The site on the DUF722 domain-containing protein from Fructobacillus posed a problem of mixed chemistry. A helix presented tryptophan and leucine among polar side chains, with loop backbone and charged residues close by, so a binder had to cover the nonpolar surface while accommodating the polar groups around it. All structures and binding effects described here were predicted by a model, and experiments might show something different.

Target sequence: MADEIDRYFKACISGKIDALIKCRIKKLEEDTGSADENYGGGRVQNVNVAKNGIENRIIKKTDDWNIAQWNKDKWNVEQFMLTLTQHERQLILMRYRRKPYSWDKVAKELYKSKRQCYNDLKRIKQEFSEGAYWDPSFLWKTL

Starting minibinder, 65 residues: SLADLEARHEALRREVREIVRQVNEIWDNNPPDDKDAIAEQDALKAEKALVFEQVFDLIDQIDAQ

Computed backbone of the complex, before any changes:
């Protein structure tokens, strides 16, 4: 049974959030008549050069509430993933890919028992849930 | 020892977590185009990058065990 953290990890790791951002950018660009697919995970500080339409499109996309929230969610998961050991990262990537590996396959790949892998995942999720990496008031119920 | 490395790793994870918390707090309480808020976030992200250098070094040591 998936919980909110499972949905969060799945959305960020399986590529769903990237797809949502891409679709939203296309919709915004249809309203302004151009495409801009280059979205970095950082600030737009390198775009302090004011140019007409391109600068306005960059500002509009960074001002869009949905894109801002999706980028925040993706950034939080990325920061958390960067703190994990290689073993822990592999576990998360296997369980939250688009077609998740079964616990049998995870255990085989990691050379651990299924119970140990499940307990490791529980520990990792508990560390994520300790408040720093997500806003509990922002729920991805449609993900 | 591995136990010492893992304890140090956990301590650094807590430092990162606190900085991330502060970045998210700024994000949640300010418009996304507020220049003062962006500058404060950038300062925190620079501090985070220094902590991450230590995190990556420690992860490499743990993985080498």
């Amino acid at each position: 049974m998936a919980d909110e953290i499972d949905r969060y990890f799945k959305a960020c790791i399986s590529g769903k959030i990237d797809a949502l951002i891409k679709c939203r950018i296309k919709k915004l660009e249809e309203d302004t008549g151009s495409a801009d697919e280059n979205y970095g995970g950082g600030r737009v500080q390198n775009v302090n050069v004011a140019k007409n339409g391109i600068e306005n499109r960059i500002i509009k996309k960074t001002d869009d509430w949905n894109i801002a929230q999706w980028n925040k969610d993706k950034w939080n998961v990325e920061q958390f993933m960067l703190t994990l050991t290689q073993h822990e990262r592999q576990l998360i990537l296997m369980r939250y890919r688009r077609k998740p590996y079964s616990w049998d396959k995870v255990a085989k790949e990691l050379y651990k028992s299924k119970r140990q892998c499940y307990n490791d995942l529980k520990r990792i999720k508990q560390e994520f849930s300790e408040g720093a990496y997500w806003d509990p008031s922002f729920l991805w119920k449609t993900l | 020892s591995l136990a010492d490395l893992e304890a140090r790793h956990e301590a650094l994870r807590r430092e990162v977590r606190e900085i991330v918390r502060q970045v998210n707090e700024i994000w949640d309480n300010n418009p996304p185009d507020d220049k003062d808020a962006i500058a404060e976030q950038d300062a925190l992200k620079a501090e985070k990058a220094l902590v991450f250098e230590q995190v990556f070094d420690l992860i490499d040591q743990i993985d080498a065990q």

The binder had two helices joined by a loop, and both lay against the target helix bearing Trp75, Gln79 and Thr83. Each variant was made from the working design, the best one so far, and compared with it.

F52S replaced a phenylalanine in binder helix 2 that rested against target Leu82 and Thr83. Predicted binding was weaker. The model could not place the variant reliably, but a small, polar serine probably left uncovered the surface that the aromatic ring had buried.

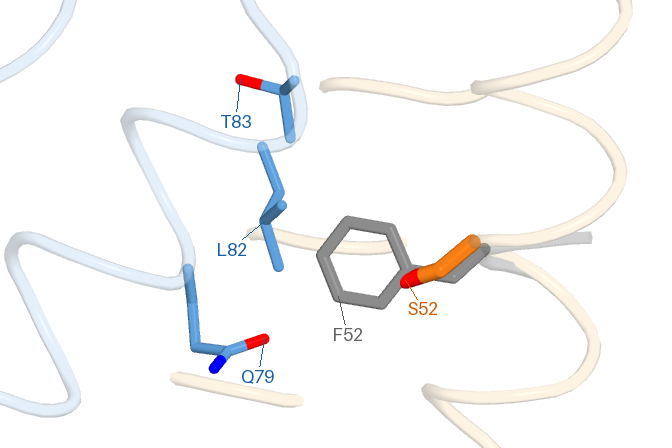
F52S beside target Gln79, Leu82 and Thr83, with the old side chain in gray, the new one in orange and target residues in blue. Each close-up shows one of several predicted models, with close polar atoms joined by dashes; the description keeps to bonds found in a majority of the models.

N24R changed a helix 1 asparagine that lay against target Lys72 and hydrogen-bonded to Asn76 and the backbone of Ala132. It came out behind in the prediction. No dependable binding geometry emerged; arginine was plausibly too long to reproduce the bonds of the short amide.

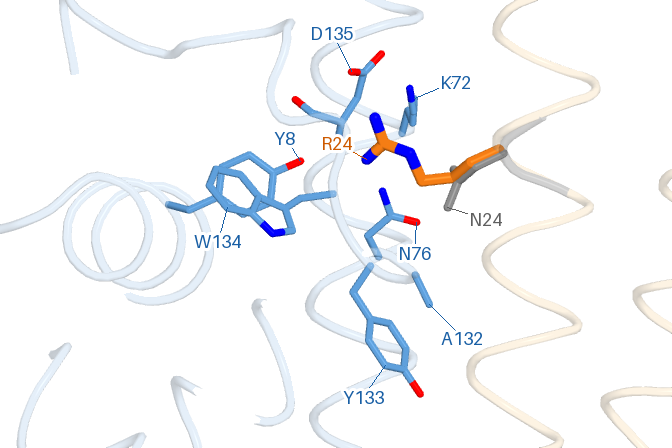
N24R laid onto the earlier design's pose, with target residues including Lys72, Asn76 and Ala132.

In the binder loop, D33E lengthened an aspartate that had no consistent target partner. Predicted binding was about the same. Glutamate kept the negative charge and found no partner either. Elsewhere, binder Arg13 settled against target Thr83, and binder Arg17 lost its salt bridge to target Glu130.

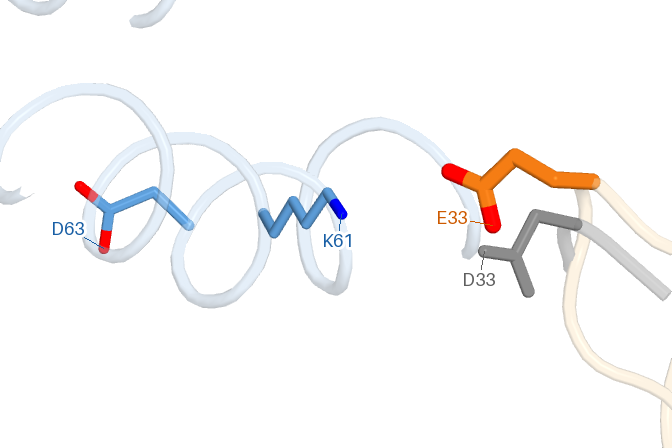
D33E with target Lys61 and Asp63.

Q41M put methionine in place of a helix 2 glutamine that made no lasting contact with the target. The modelled interface neither improved nor deteriorated. Methionine also stayed unengaged, apparently with no target surface to bury. The hydrogen bond from binder Arg13 to the target Thr83 backbone dropped out, as did the Arg17 salt bridge.

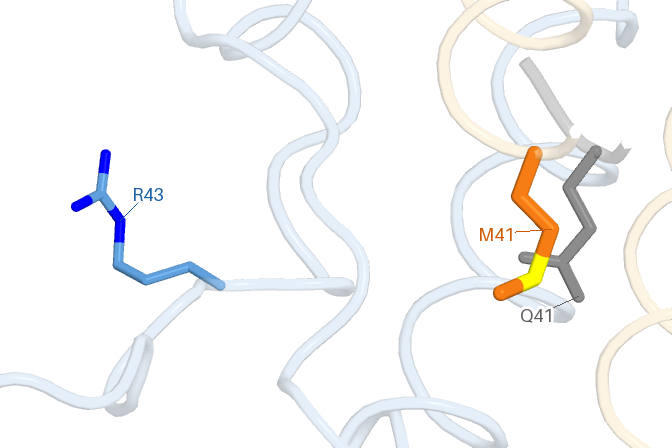
Q41M with target Arg43.

Near the end of helix 2, I62S replaced an isoleucine that only grazed target Thr85. The mutation was computed to be unfavorable, and the binder's placement became uncertain. So slight a contact hardly explained the result. Isoleucine may have supported the packing between the binder's own helices, a job for which serine is poorly suited.

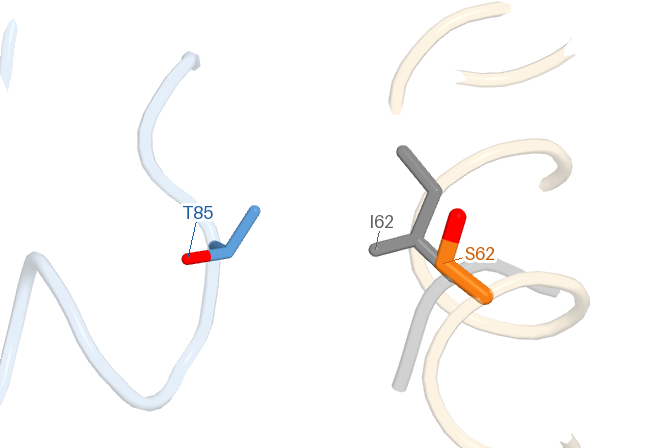
I62S laid onto the earlier design's pose, with target Thr85.

K48R altered a helix 2 lysine that lay across target Trp75 and Gln79 and hydrogen-bonded to the latter. By the model, this variant was less likely to bind. Its pose was too uncertain to assign contacts. Since the positive charge was preserved, the broad, flat guanidinium group may have been the wrong shape for this spot.

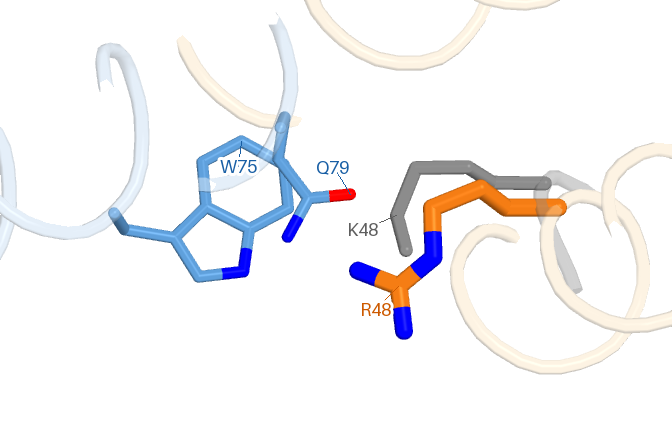
K48R with target Trp75 and Gln79.

I38V trimmed an isoleucine early in helix 2 that had no regular contact with the target. The variant came out level in the prediction. Valine likewise stayed out of contact, consistent with a conservative change outside the interface. Binder Arg13 and Trp27 gained packing against target Thr83 and Trp75, respectively, while the Arg17 salt bridge was lost.

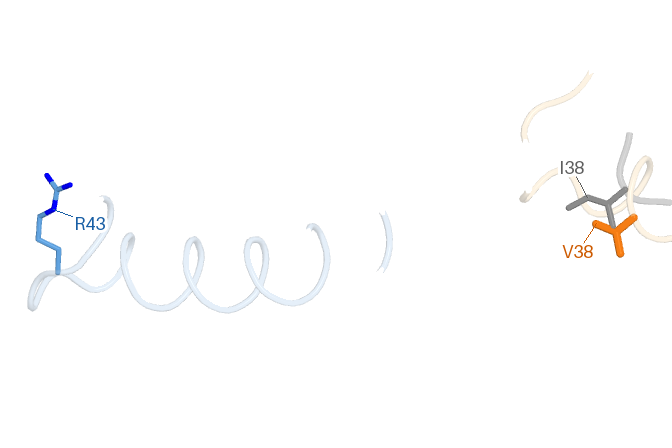
I38V with target Arg43.

At the end of helix 1, D28G removed an aspartate that formed a salt bridge with target Lys72. Predicted binding hardly changed. Glycine made no persistent contact and the Arg17 bridge also disappeared, but binder Pro32 came against target Ala68. Either the aspartate's ion pair was worth little, as is common near solvent, or the new packing offset its loss.

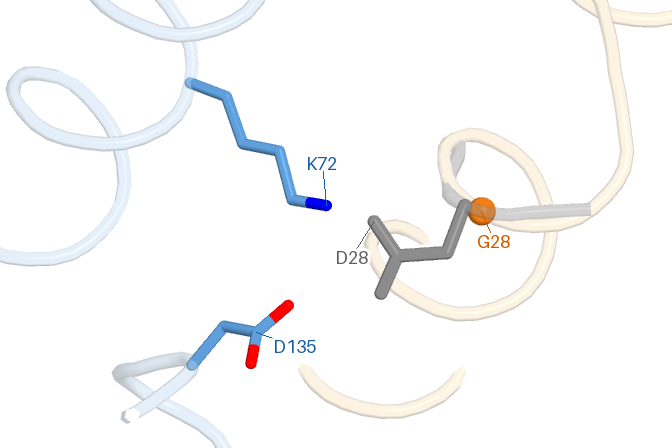
D28G with target Lys72 and Asp135.

D42L exchanged a helix 2 aspartate, which had no stable target contact, for leucine. The mutation was computed to be neutral. Leucine did not engage the target, so its nonpolar surface presumably went unused. Binder Arg13 again packed against target Thr83, and Arg17 again lost its salt bridge.

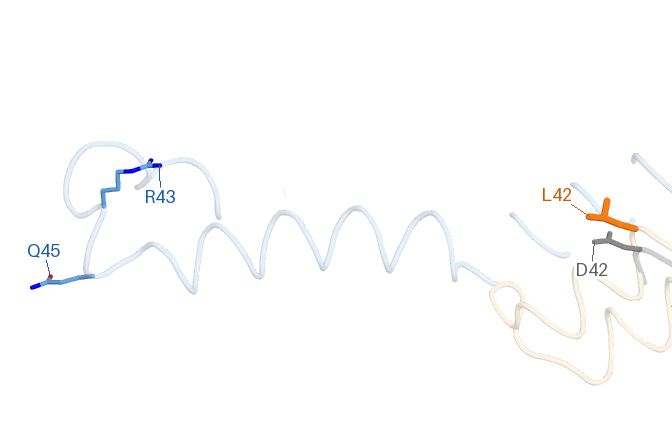
D42L with target Arg43 and Gln45.

Q41I placed a branched side chain at the unengaged binder Gln41. The variant was about as likely to bind as the working design, by the model. Like methionine, isoleucine found no partner, suggesting that hydrophobicity had little to offer here. Binder Arg13 traded its hydrogen bond with target Thr83 for packing, and binder Trp27 met target Trp75.

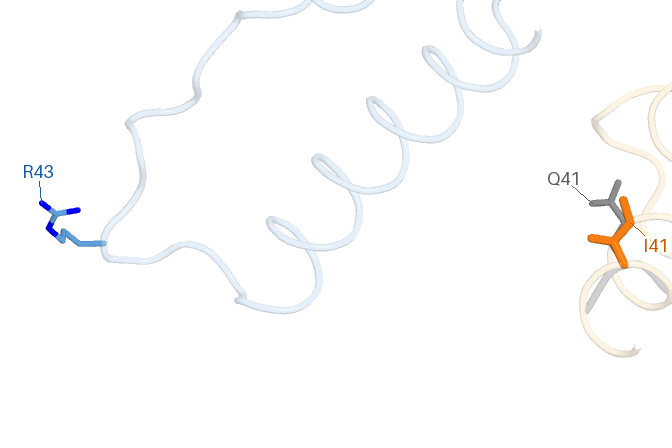
Q41I with target Arg43.

A39E added a negative charge in helix 2, at an alanine that sat clear of the target. Predicted binding held steady, and the glutamate also remained out of contact. Binder Arg13 gained packing on target Thr83 and was no longer near the like-charged target Arg123. The Arg17 bridge vanished once more, and its loss in so many neutral variants suggested that it contributed little.

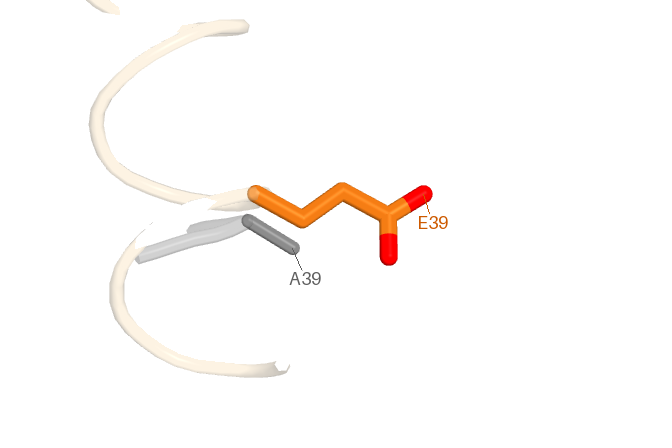
A39E, with no target residue close enough to be drawn.

The starting sequence was still the working design when R13K was made in helix 1. The arginine hydrogen-bonded to the backbone of target Thr83 and formed salt bridges with Glu88 and Glu127, while lying close to target Arg123. The modelled interface improved, and R13K was carried forward. Lysine kept the Glu127 salt bridge and packed against Thr83 and Glu127, giving up the arginine's other interactions; binder Arg17 also lost its bridge. The slimmer side chain may have fitted this space better. Relief of repulsion from Arg123 could have helped, although that proximity had also disappeared in A39E without benefit.

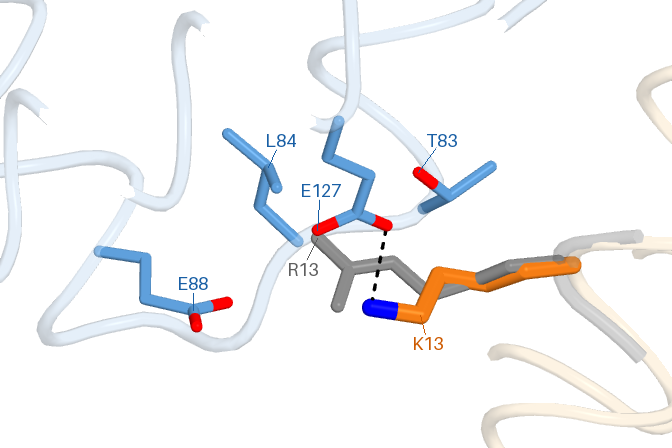
R13K with target Thr83, Leu84, Glu88 and Glu127.

On the R13K background, I62H put histidine in place of the binder isoleucine that brushed target Thr85. The variant came out behind in the prediction. Histidine held no target contact, although binder Pro32 gained packing on target Ala68. Again the interface gave little explanation. That both serine and histidine fell behind fitted the idea that the binder's own fold favored an aliphatic residue here.

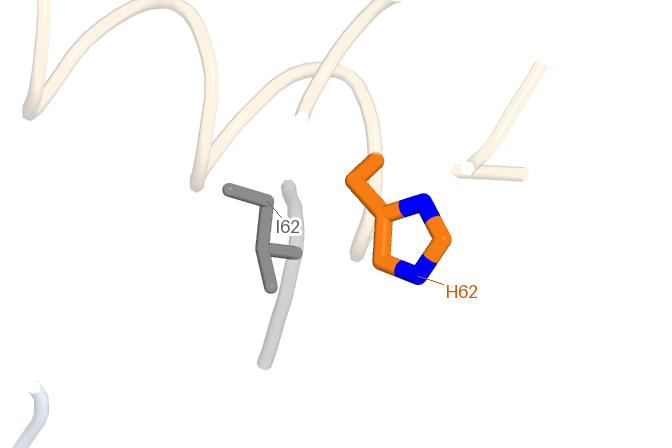
I62H, with the old binder laid onto the new pose and no target residue close enough to be drawn.

D33G removed the side chain of the binder's loop aspartate, which in the working design now sat near the similarly negative target Asp63. Predicted binding was stronger, and the working design became R13K+D33G. Gly33 formed a backbone-to-backbone hydrogen bond with target Thr62, and neighboring Pro32 packed against target Trp65 and Ala68. Removing the charge and freeing the backbone probably let the loop approach the target. The earlier, neutral D33E had offered neither change.

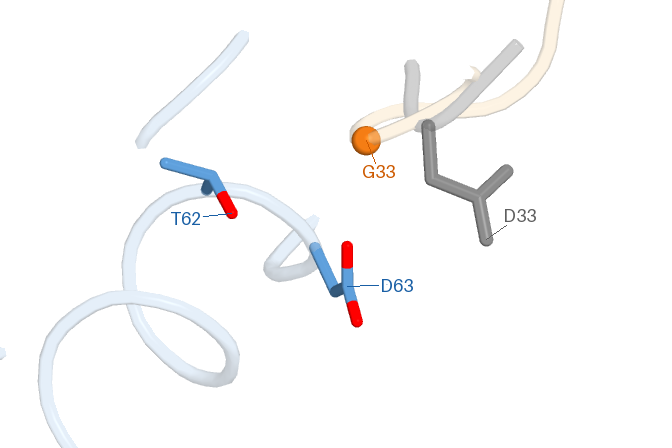
D33G with target Thr62 and Asp63.

N24K substituted lysine for binder Asn24, which still touched target Lys72 and hydrogen-bonded to Asn76 and the Ala132 backbone. The modelled interface deteriorated sharply. Lysine bonded to the backbone of target Ala132 and Trp134 and lay against Ala132, but the contacts with Asn76 and Lys72 were gone. Together with N24R, this suggested that a long, positive side chain could not replace a compact amide linking the target's helix and loop. Placing that charge near Lys72 may have added to the cost.

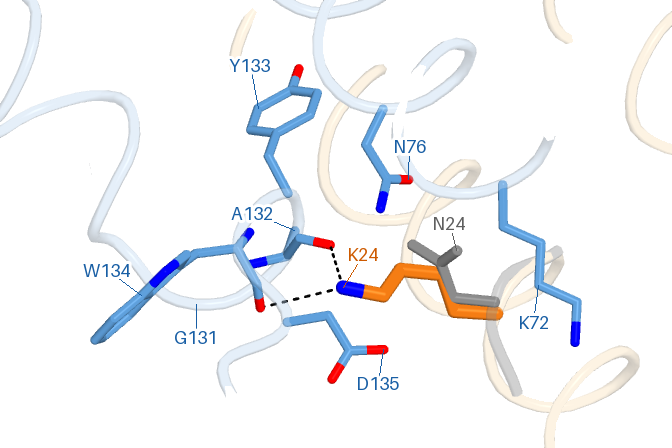
N24K with target residues including Lys72, Asn76, Ala132 and Trp134.

E15R reversed the charge of a helix 1 glutamate that had no sustained contact with the target. The prediction put it on a par with the working design. Arginine made no contact either, and the other interactions were unchanged, so charge at this position seemed to matter little.

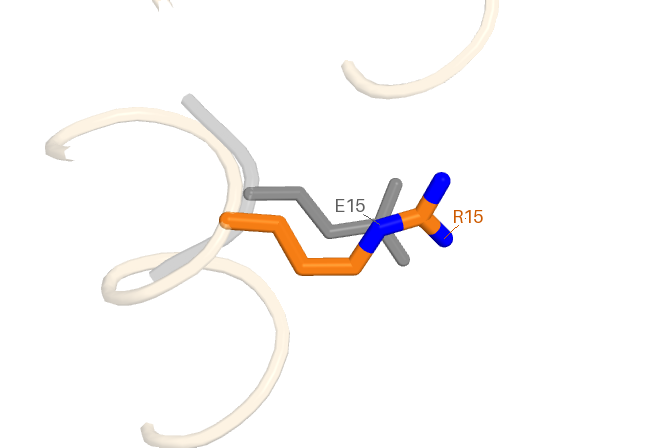
E15R, with no target residue close enough to be drawn.

K48L introduced leucine where the helix 2 lysine lay on target Trp75 and Gln79 and donated a hydrogen bond to Gln79. The mutation was computed to be favorable and was kept. Leucine retained the packing against both residues without the hydrogen bond. The useful part of lysine had probably been its hydrocarbon stem, and leucine could cover the tryptophan without drawing a charge out of water. That reading also fitted K48R, which had kept the charge on a bulkier group.

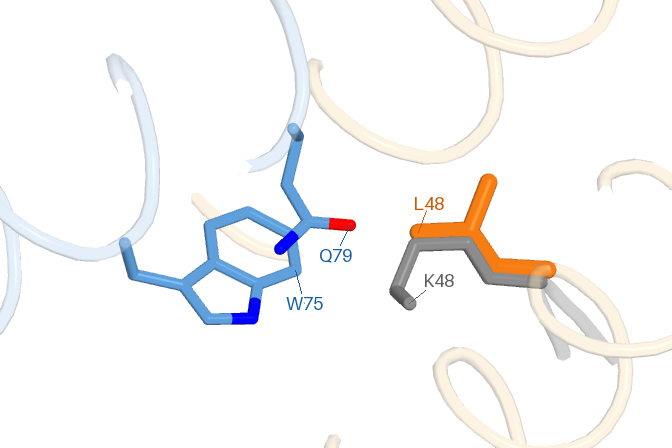
K48L with target Trp75 and Gln79.

The best design overall was R13K+D33G+K48L, which came out far ahead of the starting design in the prediction and had a confidently modelled interface.

Final sequence: SLADLEARHEALKREVREIVRQVNEIWDNNPPGDKDAIAEQDALKAELALVFEQVFDLIDQIDAQ

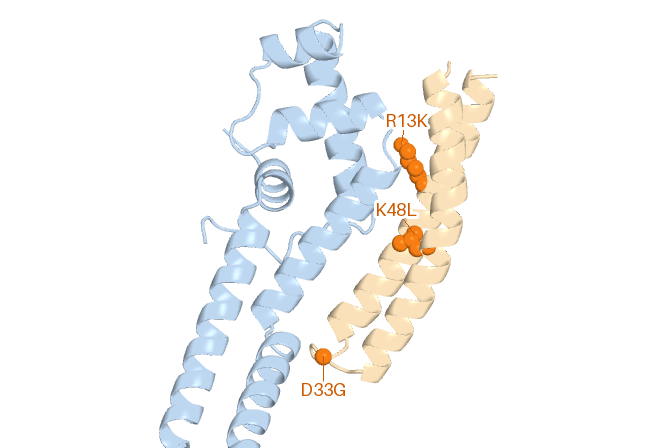
The whole final complex, with the target in pale blue, the binder in pale orange and the side chains that differ from the start as orange spheres.

Against this target, the predictions favored nonpolar cover for the helix running from Trp75 to Thr83. Binder position 48 did best with leucine against target Trp75 and Gln79, and position 52 preferred phenylalanine to serine against target Leu82 and Thr83. Binder Val16, Val20, Val23, Lys45 and Phe56 completed this packing, with Trp27 beside target Asn71 and Lys72, although none of these was varied.

Around that center, the model favored a short, neutral asparagine at binder position 24 to link target Asn76 with the Ala132 backbone, lysine at 13 to pair with target Glu127, and glycine at 33 to bring the loop backbone to target Thr62, with Pro32 packed alongside. It also favored keeping binder Ile62, perhaps for the fold. The substitutions to avoid were long cations at 24, arginine at 48 and polar replacements at 52 or 62, while an acidic residue at 33 was better removed. The changes tried at binder positions 15, 38, 39, 41 and 42, and the removal of the Asp28 salt bridge, made little difference to predicted binding.